# Reading a minibinder's interface with a Vibrio YacL family protein

The binder covers a varied stretch of a YacL family protein from Vibrio: exposed strands, a neighbouring helix, and loops where acidic side chains mingle with oily ones.

Target sequence: MEYEFTRNIFLGEYYVRCEMGYEVVARWLQEEIATSSDKIEQINEIISQSKSNPTKTFQYLGQEISVVFEDGEVLIRENCTGQPLELEEDFSIYESESESSCGLVDFESFLASWSEFIR

Starting binder, 91 residues: MTAEELVELFLEELRGVMSEATLREIREIAEKKVRYYNYIGILDPERNLRLIARSIFIRLLEGKASPELRRRYLEAFRKVVRIYREEAAAQ

A model of the two together, with the target as the first chain:
């Protein structure tokens, strides 16, 4: 997974862009984590636990986008709304836009690079 | 019609559905999201509106809003999508 980080000094904002097909990963980092050191530390702890217990499933629940860790893979996906089916159809996103996966090593590197960039 | 214009139409349809304080909050969220989506290459106006309307629903309405408020919100979203699609078809 290729990615790019940018800082907008005027707006005081940090931006992440990922390669095509990984937009949900970029949105997750940008909108769920942002510059929160507490959240980054929580995720690093989950990564450590996942390495120690690779067959066990771990999750990081976001407001809109959550992350699932299992078998050395990381799945980033949109949450279900929990609304009536008709309402969910209006807000549905194509499956290819609602989730992406990558290896745990690549995900760890991605998060570490972000943590270093925002320091 | 741009993503910014669709967002403006959506906010106008929510007038009388949401308080003015809530509309100001929604506008701030939506403007920031349009800016970010443009940066990451999500340019399609309908896709922008859908992502934004979904985000606002999850963050501000889910578990908090009455069934009637949720229904009126969805009707506003559907109306704006319909207007956009009719405009695109006329071109």
């Amino acid at each position: 997974m290729e990615y790019e980080f940018t800082r907008n000094i005027f707006l005081g904002e940090y931006y992440v862009r990922c390669e095509m097909g990984y937009e949900v990963v970029a949105r997750w980092l940008q909108e769920e984590i942002a510059t929160s050191s507490d959240k980054i530390e929580q995720i690093n702890e989950i990564i450590s636990q996942s390495k120690s217990n690779p067959t066990k499933t771990f999750q990081y629940l976001g407001q809109e986008i959550s992350v699932v860790f299992e078998d050395g893979e990381v799945l980033i996906r949109e949450n279900c709304t929990g609304q009536p089916l008709e309402l969910e159809e209006d807000f549905s996103i194509y499956e290819s836009e609602s989730e992406s996966s990558c290896g745990l090593v690549d995900f760890e590197s991605f998060l570490a690079s972000w943590s270093e960039f925002i320091r | 019609m741009t993503a910014e214009e669709l967002v403006e139409l959506f906010l106008e349809e929510l007038r009388g559905v949401m308080s003015e304080a809530t509309l100001r909050e929604i506008r701030e969220i939506a403007e920031k999201k349009v800016r970010y989506y443009n940066y990451i290459g999500i340019l399609d106006p309908e896709r922008n509106l859908r992502l934004i309307a979904r985000s606002i629903f999850i963050r501000l309405l889910e578990g908090k809003a009455s069934p009637e408020l949720r229904r009126r919100y969805l009707e506003a979203f559907r109306k704006v999508v319909r207007i956009y699609r009719e405009e695109a078809a006329a071109q």

All structures and binding effects here are computational predictions, not measurements.

Binder helix 2 lies across the target's Y15, R17, R27 and Q30. Helices 3 and 4 surround the target's F91 and bring arginines to its acidic residues. Each mutant is compared with the parent, the best design so far. Substitutions are always in the binder, and when several come together, their separate effects remain uncertain.

## The aromatic contacts of helices 2 and 3

Where does a mutant with L to M at position 51, A to N at 53 and F to I at 57 stand against the parent?

Result: Behind it in predicted binding. In helix 3, M51 trades the target's I93 for R27 and E97, and N53 hydrogen-bonds to the target's Q83. I57 cannot reach the target's L87 and F91 as the phenylalanine does, and the binder shifts. Losing that hydrophobic cover may outweigh the new bond.

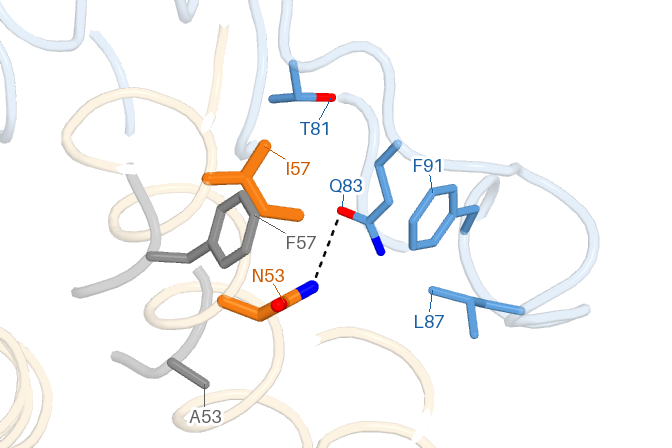
F to I at 57 and A to N at 53 near target Q83, L87 and F91, with old side chains gray, new ones orange and target residues blue. The close-ups each come from a single predicted structure, whose polar contacts are dashed; the description keeps to bonds found in a majority of the models.

Is Y to E at position 36, with Y to L at 39 and F to L at 57, an upgrade?

Result: No, a large predicted downgrade. Binder Y36 packs against the target's Y15, R27 and Q30 and hydrogen-bonds to its backbone. Glutamate instead puts negative charge beside the target's E31, a likely repulsion. L39 loses the bond to target T6, L57 still reaches L87 and F91, and the binder moves.

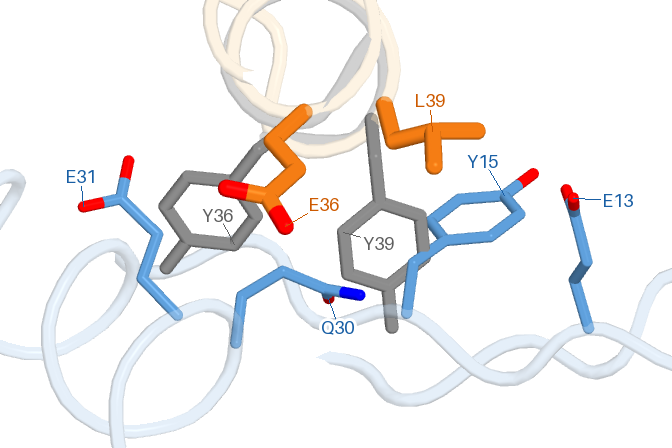
Y to L at 39 and Y to E at 36 near target Y15, Q30 and E31, with the old binder overlaid on the new pose.

Does Y to P at position 39, with R to L at 47 and R to Y at 54, help or harm?

Result: It harms predicted binding greatly. The model cannot place this mutant reliably, so only the old contacts offer clues. Binder R47 and R54 form salt bridges with target E97 and E78, which uncharged replacements cannot do, and proline tends to disrupt helices.

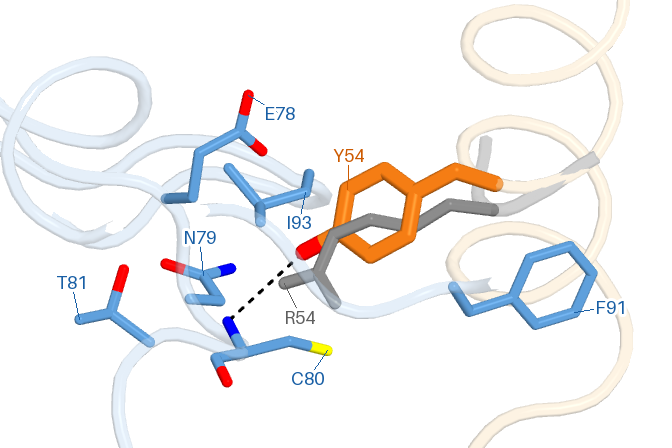
R to Y at 54 with target E78, N79 and F91.

## Around the target's F91

What is the verdict on R to M at position 50, I to R at 58 and Y to F at 73?

Result: Unfavourable, with weaker predicted binding. M50 keeps the target's F91 and adds Y94, while R58 swaps packing on target E64 for a bond to the N79 backbone. In helix 4, F73 loses the tyrosine's contact with F91, possibly leaving that ring less well covered.

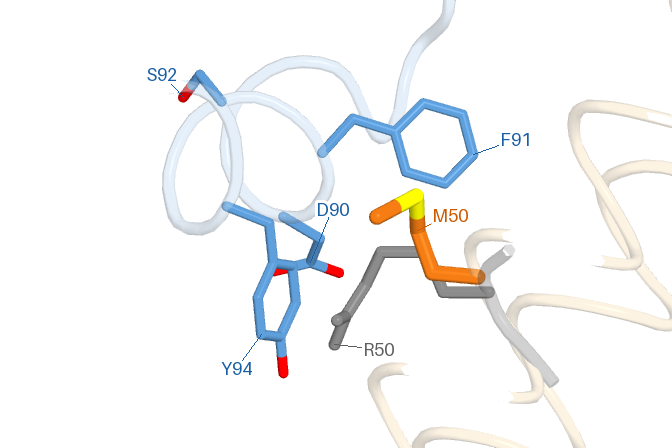
R to M at 50 with target F91 and Y94.

Does R to K at position 50, with A to N at 53, make a better binder?

Result: No, a worse one by prediction. Lysine keeps the charge but gives up packing on the target's F91 for a bond to its E89 backbone. N53, like alanine, only grazes F91. Contact with the ring may matter more here than charge.

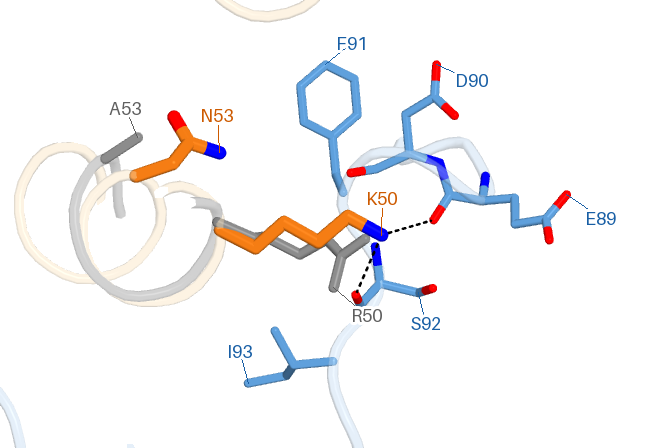
R to K at 50 and A to N at 53 with target E89 and F91.

True or false: I to R at position 58, with F to I at 77, strengthens binding.

Result: False; predicted binding weakens. R58 bonds to the target's backbone at E64 and N79, but I77 touches only F91, where phenylalanine also covers D90. Either the smaller side chain or the cost of confining a flexible, charged arginine could be responsible.

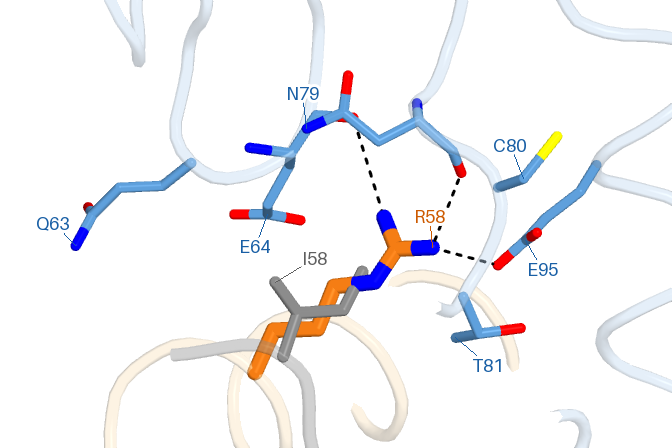
I to R at 58 with target E64 and N79.

## From the target's helix to its acidic side chains

Where does Y to F at position 36, with I to E at 58 and L to I at 74, leave the binder?

Result: Behind the parent in the prediction. Without a hydroxyl, F36 cannot bond to the target's V16 and A26 backbone. E58 barely meets the target's like-charged E64. I74 keeps target L87 but loses D90 and F91, and binder F57 also leaves F91, so thinner packing is a plausible cause.

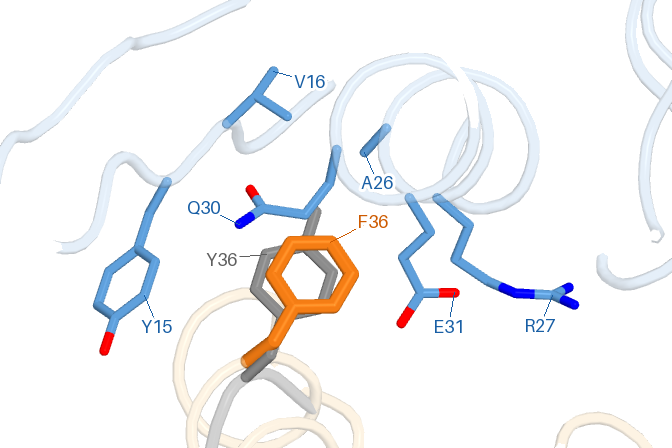
Y to F at 36 with target V16, A26, R27 and Q30.

Is Y to K at position 39, with R to K at 47 and R to W at 54, an upgrade?

Result: No, a steep predicted downgrade, with no dependable binding arrangement. Lysine could preserve the attraction to target E97, but tryptophan cannot replace the salt bridge to E78. K39 also puts positive charge where tyrosine lies against target R17. These explanations remain conjecture.

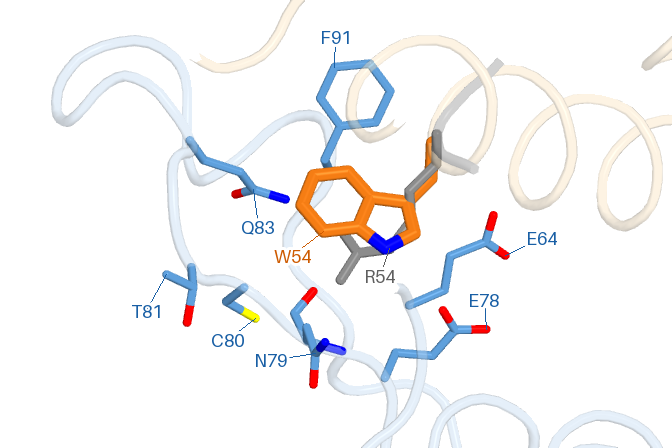
R to W at 54 with target E78, N79 and F91.

Does R to M at position 50, with F to H at 57 and E to K at 62, help or harm?

Result: Neither, really, in the prediction. M50 packs along the target's F91, S92 and I93, while H57 keeps F91 but loses L87 and Q83. K62, in a binder loop, gains a salt bridge to target E88. Gains and losses may cancel.

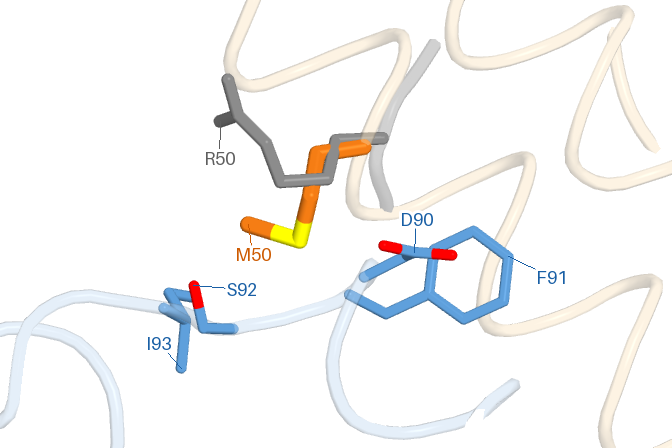
R to M at 50 with target F91, S92 and I93.

What is the verdict on R to H at position 47 and E to Y at 62?

Result: Neutral, with predicted binding about unchanged. H47 replaces the salt bridge to target E97 with a hydrogen bond and packs on Y94. Y62 meets the target's C80 and Q83, which glutamate scarcely reaches or misses. Binder R59 loses its bridge to target E32, so that pairing appears dispensable here.

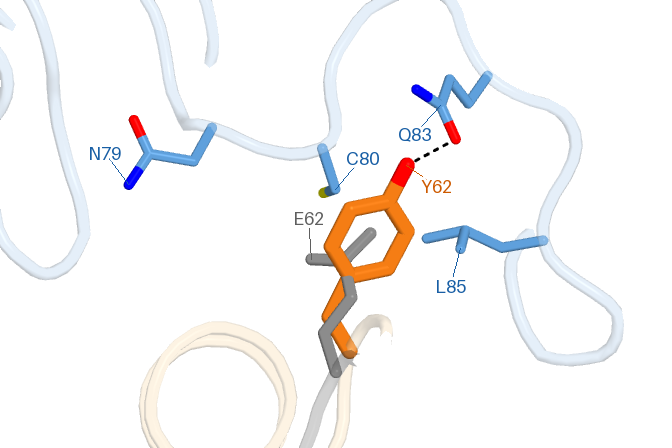
E to Y at 62 near target C80 and Q83, with the old binder overlaid on the new pose.

Do K to H at position 33, R to L at 47 and R to N at 59 make a better binder?

Result: No, a far worse one, as modelled. H33 and N59 make only hydrogen bonds to target E31 and E64, and L47 abandons E97. All the salt bridges at these positions disappear, suggesting that this acidic surface needs complementary positive charge.

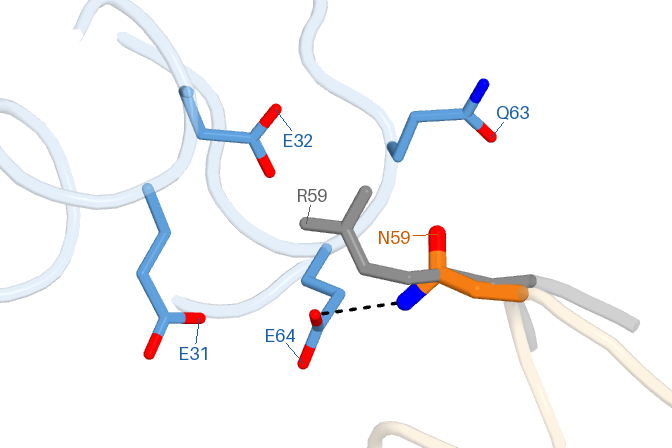
R to N at 59 with target E32, Q63 and E64.

## Helix 2 and the flanking arginines

True or false: M to F at position 18, I to M at 40 and L to K at 69 together strengthen binding.

Result: True; predicted binding improves greatly, and this mutant becomes the parent. I40 rests on the target's R17, whereas M40 reaches E23 and R27 on its helix. Binder Y37 also gains packing and a hydrogen bond with target E31. Methionine's flexible reach may help, although positions 18 and 69, which make no steady target contact, could act through the binder's fold.

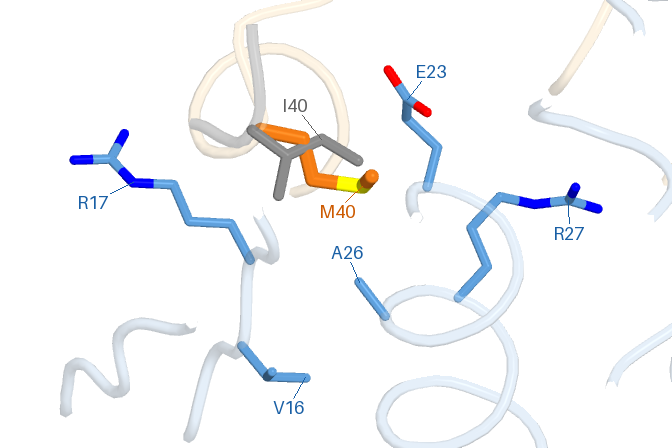
I to M at 40 with target R17, E23 and R27.

Where does R to I at position 47, with R to L at 78, stand against this parent?

Result: Behind it in predicted binding. The arginines pair with the target's E97 and D90, but neither hydrophobic replacement holds a steady contact. The binder shifts, and its Y37 loses target E31. These salt bridges may help set the binder's orientation.

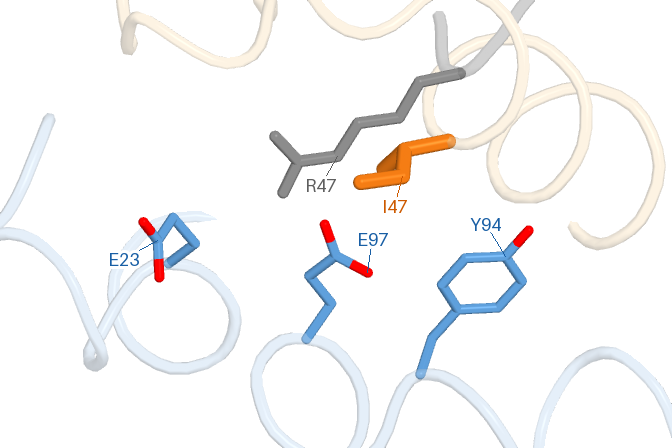
R to I at 47 with target Y94 and E97.

Is T to S at position 2, with Y to A at 36, an upgrade?

Result: Yes, a predicted upgrade, and both substitutions carry forward. Position 2 makes no steady target contact. A36 touches only target Q30, giving up the tyrosine's backbone bonds, yet binder M40 gains A26 and Q30, and binder R35 gains Y15. Removing the ring may let its neighbours settle closer, room that phenylalanine would not provide and glutamate would spoil with charge.

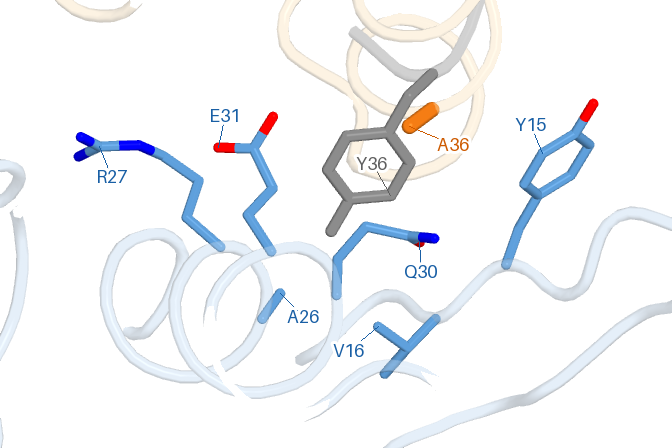
Y to A at 36 with target Y15, A26 and Q30.

Does L to I at position 51, with R to L at 59, help or harm?

Result: It harms predicted binding. I51 gains packing on target R27. L59 lies against the target's Q63 and E64 but cannot make the arginine's hydrogen bond to Q63 or its salt bridges to E32 and E64. An oily group seems a poor match for this polar patch.

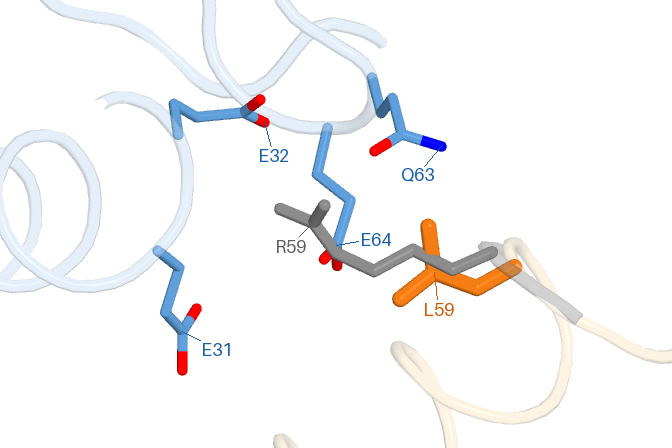
R to L at 59 with target E32, Q63 and E64.

## Where the target's strands meet its helix

What is the verdict on Y to W at position 39, M to S at 40 and F to N at 77?

Result: Unfavourable; predicted binding is weaker. W39 still covers the target's T6, Y15 and V16. S40 exchanges packing along the target's helix for hydrogen bonds to V16 and Q30, and N77 loses target D90. Small polar groups probably cannot make up for the lost hydrophobic surface.

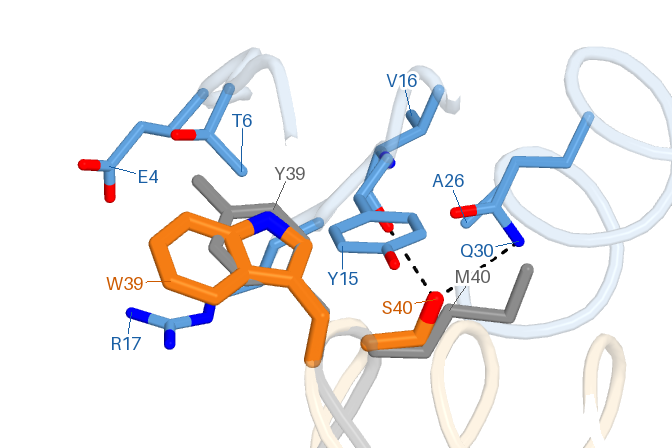
Y to W at 39 and M to S at 40 with target Y15, V16 and Q30.

Do M to I at position 40, G to A at 63 and A to K at 88 make a better binder?

Result: No, predicted binding is far worse. I40 keeps the methionine's target partners and adds E23, while positions 63 and 88 have no steady contact. Binder R35 loses target Y15, and binder R59 loses E32 and Q63. The contacts do not explain so large a drop; branching at 40 or replacing a loop glycine might cause strain.

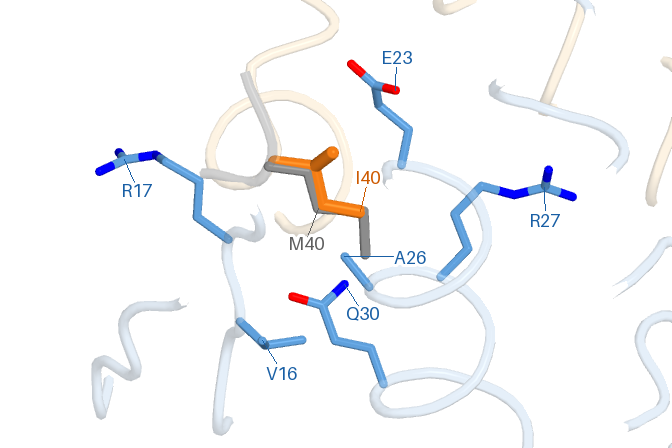
M to I at 40 with target E23, A26, R27 and Q30.

True or false: R to I at position 35, with Y to Q at 37, strengthens binding.

Result: False; predicted binding falls. I35 keeps the target's Y15 but loses L11 and the salt bridge to E13. Q37 only brushes target E31, where tyrosine bonds to it and packs on R27. Binder K32 takes over the E13 bridge, apparently without making up the loss.

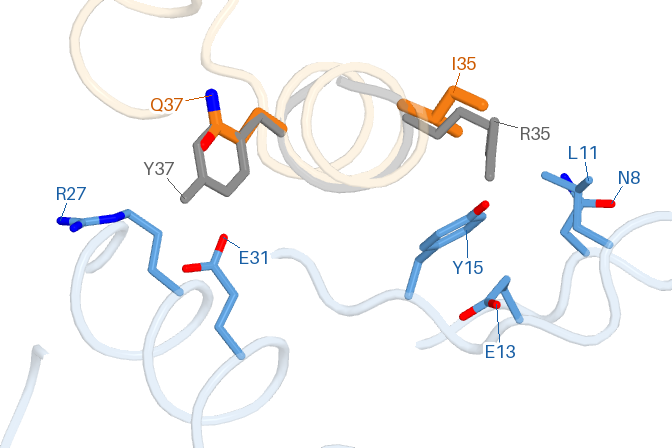
R to I at 35 and Y to Q at 37 with target E13, Y15, R27 and E31.

Where does Y to F at position 39, with E to F at 62, stand against the parent?

Result: Level with it in predicted binding, so the parent stays. F39 keeps the tyrosine's packing on the target's strands and adds E4 and F5, while F62 rests on target P84. The hydroxyl at 39 seems unnecessary in this setting.

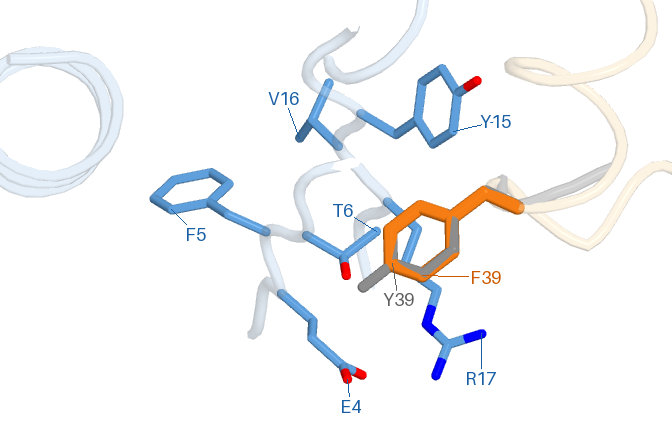
Y to F at 39 with target T6, Y15, V16 and R17.

## What the target wants

The best design carries T to S at position 2, M to F at 18, Y to A at 36, I to M at 40 and L to K at 69. Its predicted binding is far better than the starting binder's, with a confidently modelled interface.

Final sequence: MSAEELVELFLEELRGVFSEATLREIREIAEKKVRAYNYMGILDPERNLRLIARSIFIRLLEGKASPEKRRRYLEAFRKVVRIYREEAAAQ

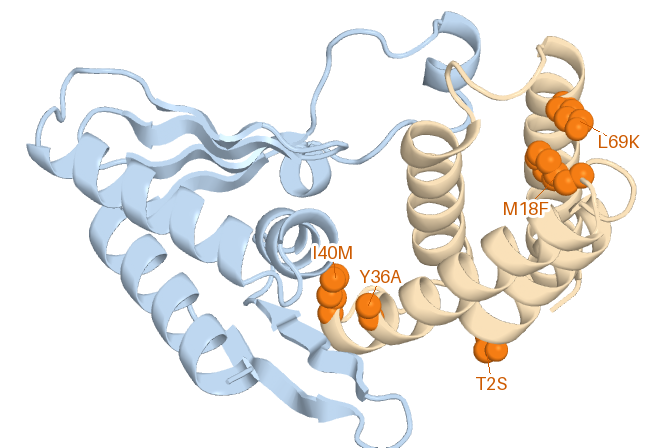
The final complex, with the target pale blue, the binder pale orange and side chains that differ from the start as orange spheres.

On helix 2, the predictions favor methionine at 40 against the target's A26, R27 and Q30, with a small alanine nearby at 36. They favor tyrosine at 37 beside target E31, and tyrosine or phenylalanine at 39 over the strands.

They also favor enclosing the target's F91 with binder F57, Y73, L74 and F77, plus arginine or methionine at 50. Around these packed regions, positive side chains suit the target's acids: binder K33 with E31, R35 with E13, R47 with E97, R54 with E78, R59 with E32 and E64, and R78 with D90. Histidine at 47 can be tolerated, and position 62 accepts varied side chains.

The predictions disfavor mutants that put negative charge beside the target's E31 or E64, replace salt-bridging arginines with hydrophobic residues, or trade broad packing for isolated hydrogen bonds. Since the substitutions come in groups, these preferences are inferences about each position.